Biochemist: The target is an ArsR/SmtB family transcription factor from Alphaproteobacteria: MPNQDAHVAKMFHAMGDATRLGVVERLARGPAPVGELFGAVSMTLPSFLQHLRLLEDCGIIQSEKVGRVRTCSLQPDGLSAAKSWIDVQRSAWASRLEALEDYVAEASRNDPGKDRHG

The starting nanobody, numbered sequentially along its chain, is: QVQLVESGGGLVQAGDSLRVSCAGSGFADNVLSAGWFRQAPGKEREFVASIDWDDYTEYADSVRGRFTISRDNAESMMYLQMNSLKPEDTAVYYCAALTRYSGGRLTPETVDYWGQGTQVTVSS

Predicted starting complex, target first:
Amino acid sequence: MPNQDAHVAKMFHAMGDATRLGVVERLARGPAPVGELFGAVSMTLPSFLQHLRLLEDCGIIQSEKVGRVRTCSLQPDGLSAAKSWIDVQRSAWASRLEALEDYVAEASRNDPGKDRHG
Amino acid sequence: QVQLVESGGGLVQAGDSLRVSCAGSGFADNVLSAGWFRQAPGKEREFVASIDWDDYTEYADSVRGRFTISRDNAESMMYLQMNSLKPEDTAVYYCAALTRYSGGRLTPETVDYWGQGTQVTVSS
Repeated sequence: MPNQDAHVAKMFHAMGDATRLGVVERLARGPAPVGELFGAVSMTLPSFLQHLRLLEDCGIIQSEKVGRVRTCSLQPDGLSAAKSWIDVQRSAWASRLEALEDYVAEASRNDPGKDRHG
Repeated sequence: QVQLVESGGGLVQAGDSLRVSCAGSGFADNVLSAGWFRQAPGKEREFVASIDWDDYTEYADSVRGRFTISRDNAESMMYLQMNSLKPEDTAVYYCAALTRYSGGRLTPETVDYWGQGTQVTVSS
């Protein structure tokens, strides 16, 4: 449990940066060479490579070198833990709102306060 | 902005070795690939060797096994060690750098920055 919570937190931290979000969004459209990704940012190459490493270390992206080209792509299921965490939270909220709506509807049909001193 | 300055050229005899150097502001910061080209009189500029940000090296067939490219990012230097030199290696040697992605190969058409060149002359 603590390692799973730490992993999800690490994934959200990795995604909590405009540069890294931009990389993930670009890779959602398909794989891209590191050099192409670098062309879309205004920072030094070592700084950009640290962003890519953070995403790769979290399992969000992967890379493969073939000859002179290193190509990045999204890891299959790389966002699964974060998605699952979000889904659990949303389901819990939806269930609480549904239960409240049922309670309010039932209370309105059977409200003794609509009767005089009831 | 990358600025490239070559040095180390000269006159040598066939069989000798020579090292040419390229000082490049920003080699560590912006350069995706760097390398050497050469141009003999009346000929087109031709690829010699390259090294990329990920330390992948390539060599022209005519120099493979005789020439070695290397770099020192801390000193912002790139080197070409040329061994077993032949008269056909006589040329002006140009340092080159690529800062934009262009399919991954360093070619005369893809190079962003050129040095001014250093003459290497190999006598028989």

Structural biologist: Every structure and binding outcome here comes from computation rather than experiment.

Biochemist: The first mutant carries V31L and G103I. Binder V31, in CDR1, grazes target L45, and G103, in CDR3, grazes target V69. Does this improve binding?

Structural biologist: No, it is a predicted regression, so the parent sequence stays. No reliable pose emerges. The larger side chains may crowd their loops, but such faint original contacts explain little.

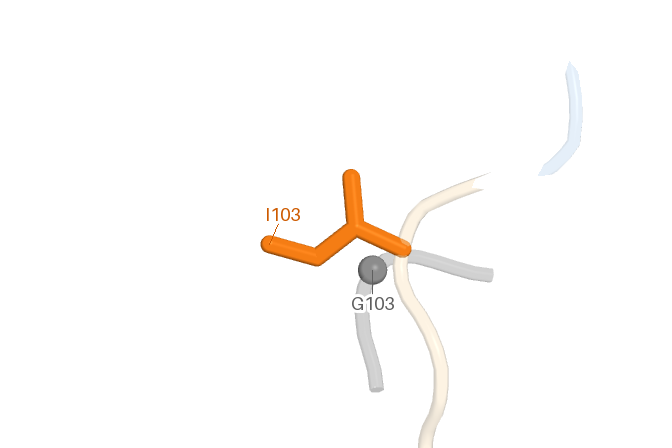
G103I is shown with the old side chain gray and the new one orange; target residues, blue in close-ups, are too distant to appear here. Dashes in these pictures mark polar contacts in a single prediction; the description keeps to bonds found in a majority of the models.

Biochemist: Next are D29Y and Y101I. In CDR1, D29 rests on target T44 and shares a backbone-to-backbone hydrogen bond with L45. In CDR3, Y101 lies against target P33, G35 and E36. Do these mutations compromise recognition?

Structural biologist: Yes, predicted recognition suffers, and the binder cannot be placed with confidence. Branched isoleucine may replace a flat ring poorly, though either mutation could be responsible.

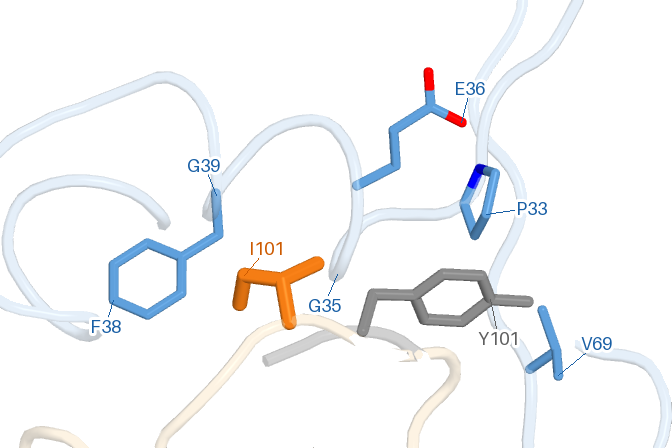
Y101I is shown with target P33, G35, E36 and nearby residues.

Biochemist: In CDR2, D54 forms salt bridges with target K65 and R70, while Y56 contacts target K65, G67 and R68. Does binding get worse or better with D54N and Y56R?

Structural biologist: Far worse, the prediction says, with no dependable pose. Removing a negative charge and adding a positive one probably clashes with this cluster of basic target residues.

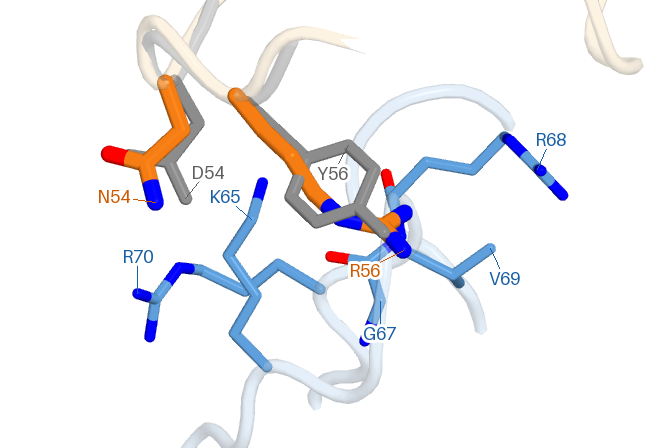
D54N and Y56R are overlaid on the parent pose near target K65, G67, R68 and R70.

Biochemist: Y101W enlarges the ring against target P33, G35 and E36, and G104L replaces a CDR3 glycine that skims target R68. Is this mutant worth synthesizing for tighter binding?

Structural biologist: No, it is expected to bind worse, and its placement is uncertain. Tryptophan may be too bulky for that patch, but its effect cannot be separated from the leucine's.

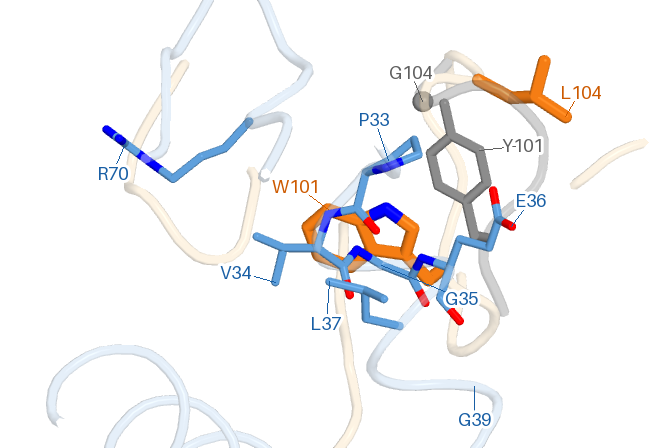
Y101W and G104L are overlaid on the parent pose, with target residues including P33, G35, E36 and R70.

Biochemist: Take G103S and R105P in CDR3. G103 just reaches target V69, and R105 presses against target R68, bringing like charges together. Is this an improvement?

Structural biologist: Yes, a predicted improvement, and this becomes the parent sequence. Binder P105 still lies against target R68, while S103 only brushes target R68 and V69. Proline plausibly keeps the packing while removing the repulsion, and may stiffen the loop. The serine could also contribute.

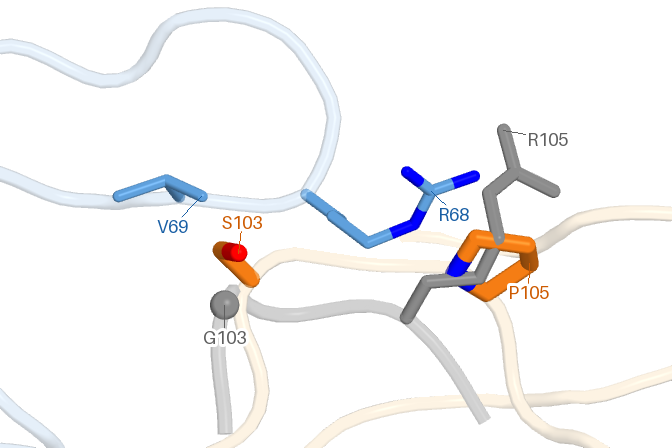
R105P and G103S are shown beside target R68 and V69.

Biochemist: What about D29P and N30D in CDR1? D29 contacts target T44 and bonds to the L45 backbone; binder N30 lightly touches target F38 and M43. Is recognition compromised?

Structural biologist: Yes, severely in the prediction, which yields no trustworthy pose. Proline lacks an amide hydrogen and restricts the backbone, so it may disrupt the bond to target L45. The new charge at binder position 30 might also matter.

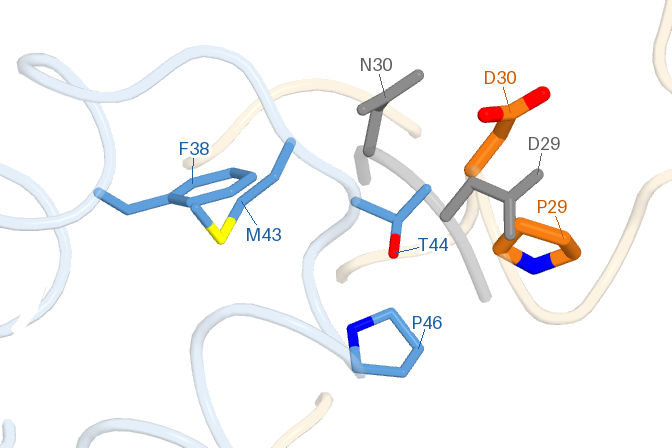
D29P and N30D are shown with target F38, M43, T44 and P46.

Biochemist: D52N neutralizes a CDR2 residue that makes a salt bridge with target K65. It comes with L106M, at a CDR3 position without lasting target contact. Is binding worse or better?

Structural biologist: Better, by prediction, so both mutations join the parent sequence. Binder N52 hydrogen-bonds to the backbone of target R68, while M106 still has no stable contact. Backbone hydrogen bonds also appear from binder D54 to target K65 and from binder S103 to target R68. This network probably outweighs the lost salt bridge, although an indirect effect of methionine remains possible.

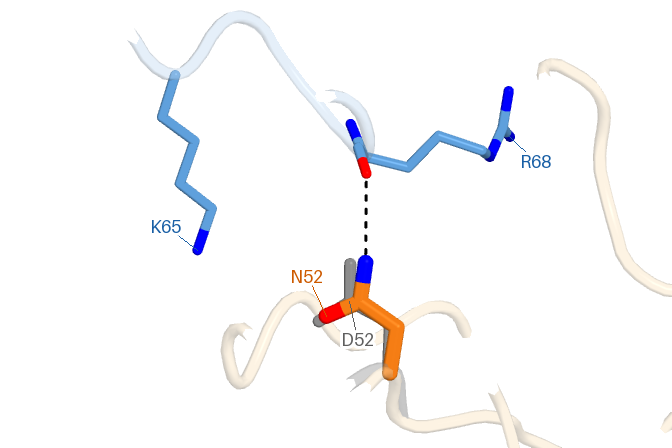
D52N is shown with target K65 and R68.

Biochemist: D29E and D54E lengthen acidic side chains. D29 meets target T44 and L45; D54 has salt bridges to target K65 and R70, plus that backbone bond to K65. Is this mutant worth making for tighter binding?

Structural biologist: Probably not; predicted binding looks unchanged, and the parent sequence stays. Binder E29 keeps the same contacts. E54 still touches target K65 and R70 but loses the salt bridge and hydrogen bond to K65, and binder S103 loses its bond to target R68. The remaining bridge to R70 may be enough.

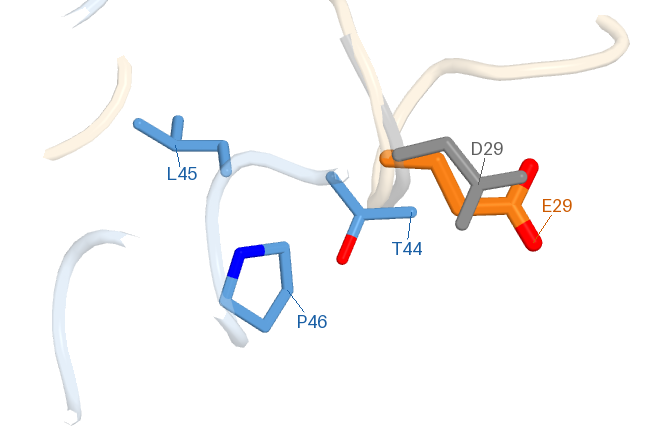
D29E is shown with target T44, L45 and P46.

Biochemist: In CDR1, L32 nestles against target G35, F38 and L45, while binder G104 skims target R68. Do L32T and G104H improve binding?

Structural biologist: No, they give a large computed regression and no convincing pose. Smaller, polar threonine probably covers that hydrophobic helical surface poorly, though histidine could also disturb CDR3.

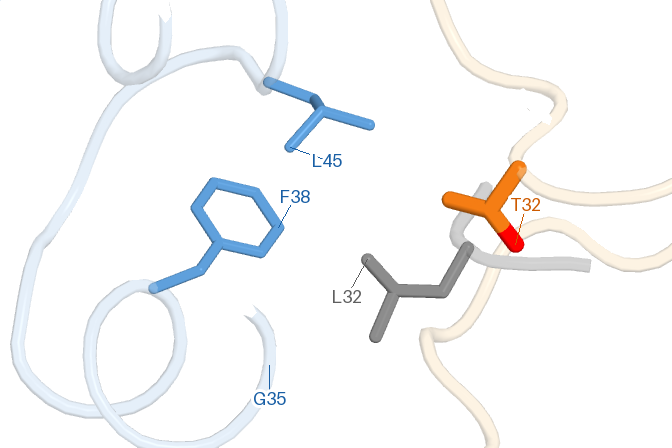
L32T is shown with target G35, F38 and L45.

Biochemist: Consider Y101H and S103T. Y101 covers target P33, G35 and E36, and S103 makes a backbone hydrogen bond to target R68. Does this pair compromise recognition?

Structural biologist: No, modelled recognition is about the same, so neither is carried forward. Binder H101 covers the same patch, suggesting that another flat ring can serve. T103 keeps the hydrogen bond and adds packing against target V69, without an evident net gain.

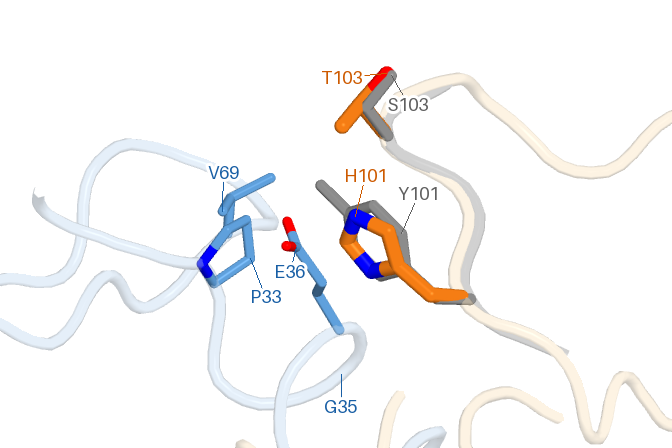
Y101H and S103T are shown with target P33, G35, E36 and V69.

Biochemist: D55T changes a CDR2 residue that hardly reaches target K65, and Y101N removes the ring over target P33, G35 and E36. Does binding get worse or better?

Structural biologist: Much worse, according to the prediction. Binder T55 remains marginal to target K65, while N101 keeps target G35 and E36 but loses P33. Rings pack well against proline, so that loss is a plausible cause. Removing an acid near the target's basic cluster may add to it.

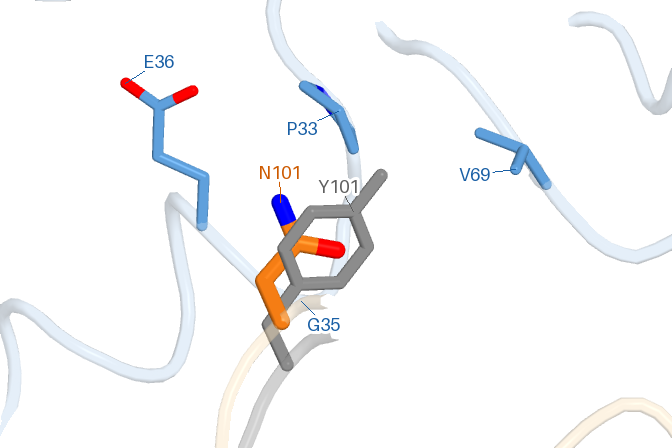
Y101N is shown with target P33, G35, E36 and V69.

Biochemist: Now D54E is paired with P105V. D54 engages target K65 and R70, and P105 rests against target R68. Is this worth synthesizing if I want tighter binding?

Structural biologist: No, it is predicted to bind far worse. Binder E54 keeps a salt bridge only to target R70, V105 scarcely reaches target R68, and binder S103 loses its hydrogen bond. The same changes at 54 and 103 are tolerated alongside D29E, so suspicion falls on losing proline's packing and its restraint of the loop.

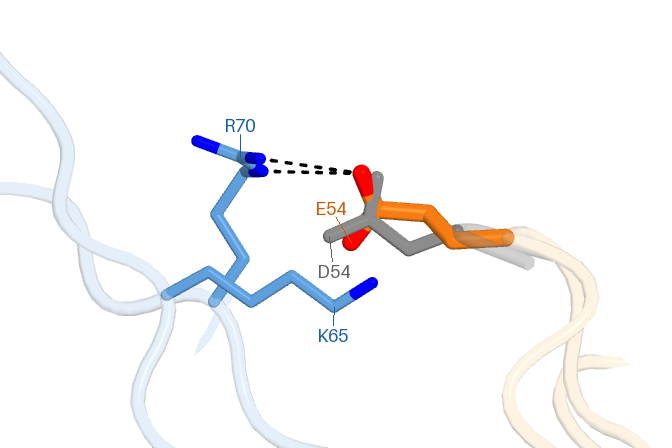
D54E is shown with target K65 and R70.

Biochemist: D29S shortens the residue beside target T44 and L45, and Y101G removes the side chain over target P33, G35 and E36. Does this mutant represent an improvement?

Structural biologist: No, a large predicted regression. Binder S29 preserves the packing and backbone bond, whereas G101 loses target P33 and only grazes G35 and E36. The missing ring is therefore the likelier cause.

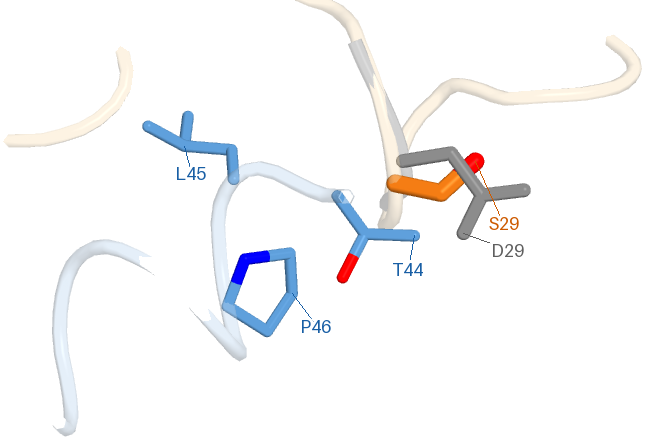
D29S is shown with target T44, L45 and P46.

Biochemist: How about L32R with S103T? L32 sits against target G35, F38 and L45, and S103 bonds to target R68. Is recognition compromised?

Structural biologist: Yes, predicted recognition is far poorer, and the binder adopts a different pose. Its R32 contacts target F38 and L45 but loses G35, while T103 moves to target S42, M43 and T44. Since S103T is tolerated with Y101H, placing a charge against the hydrophobic patch is the likelier problem.

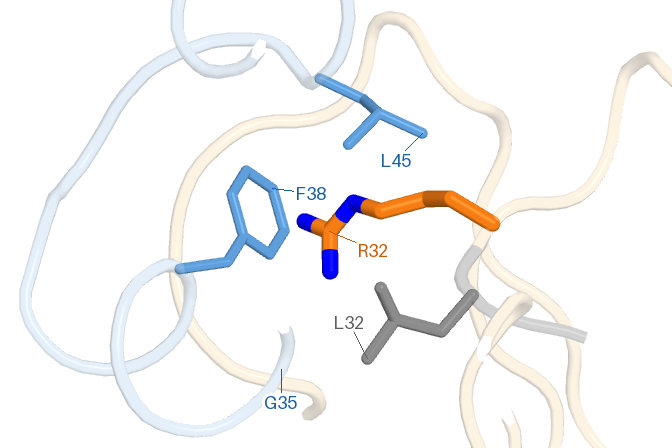
L32R is shown with target G35, F38 and L45.

Biochemist: Suppose D54E comes with G104I. D54 pairs with target K65 and R70, and G104 just brushes target R68. Is binding worse or better?

Structural biologist: Most likely neither, by prediction, so the parent sequence stays. Binder E54 again touches target K65 and R70, with a salt bridge only to R70. I104 hardly meets target R68, suggesting that this bulk can be accommodated but adds little.

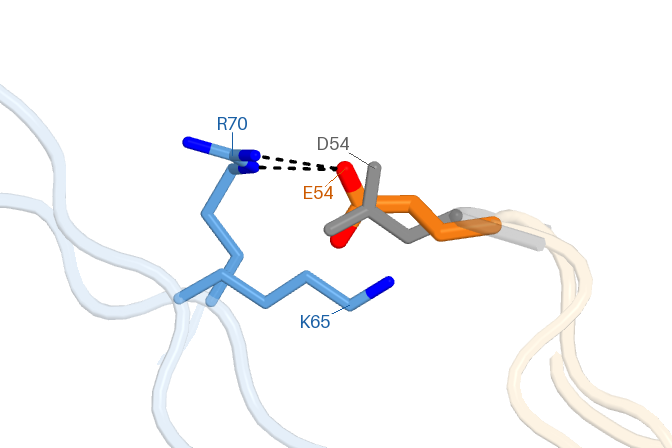
D54E is shown beside target K65 and R70.

Biochemist: A28M enlarges a CDR1 residue that grazes target L45 and P46, and D54Q neutralizes the acid facing target K65 and R70. Is this mutant worth making for tighter binding?

Structural biologist: No, expected binding is far worse, with no reliable pose. Glutamine resembles glutamate in size but cannot form a salt bridge. Together with the D54N mutant, this suggests that the charge matters, although neither amide is tested alone.

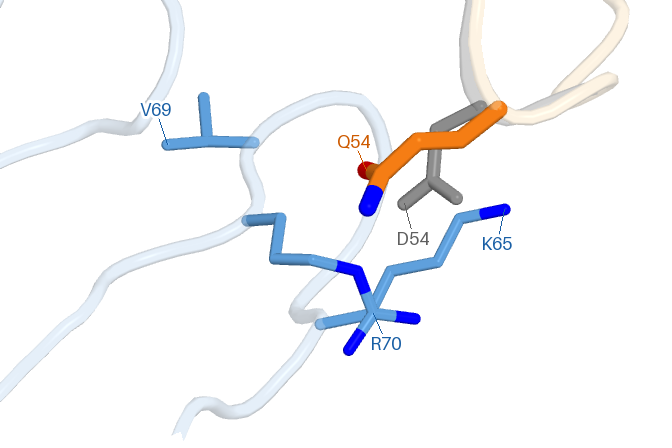
D54Q is overlaid on the parent pose near target K65, V69 and R70.

Biochemist: Which design comes out best overall?

Structural biologist: The one carrying D52N, G103S, R105P and L106M. It is predicted to bind far better than the starting nanobody, with moderate confidence in its interface: QVQLVESGGGLVQAGDSLRVSCAGSGFADNVLSAGWFRQAPGKEREFVASINWDDYTEYADSVRGRFTISRDNAESMMYLQMNSLKPEDTAVYYCAALTRYSSGPMTPETVDYWGQGTQVTVSS

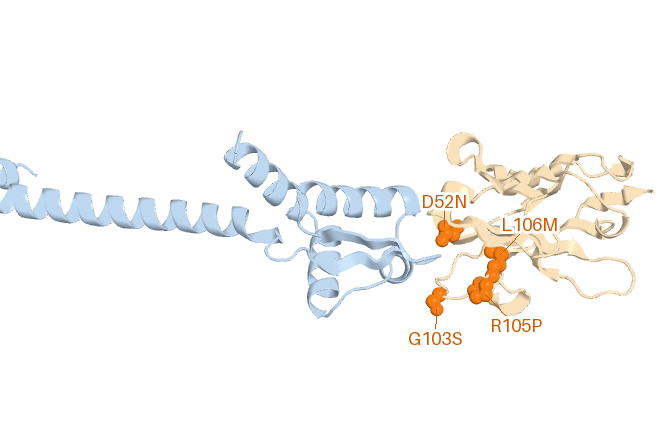
The whole complex shows the target in pale blue and the binder in pale orange, with the side chains from D52N, G103S, R105P and L106M as orange spheres.

Biochemist: So what does this target want from a binder?

Structural biologist: The predictions favor hydrophobic side chains against its helical surface: binder L32 on target F38 and L45, and binder W53, never varied here, on target V34, L45 and L49. They also favor a modest flat ring, tyrosine or histidine, at binder position 101 over target P33. Binder position 29 seems chiefly to need a backbone able to bond with target L45.

At the basic patch, they favor an acid at binder position 54 for target R70. Target R68 is held by a salt bridge from binder E58, hydrogen bonds from N52 and S103, and packing from Y56 and P105. Not every acid needs keeping, since neutral N52 belongs to the best design.

Because the mutations come in pairs, individual effects remain inferences. Still, the predictions argue against positive charge facing target R68 and, on the binder, against polar or charged residues at 32, proline at 29, neutralizing 54, losing the ring at 101, or exchanging P105 for valine.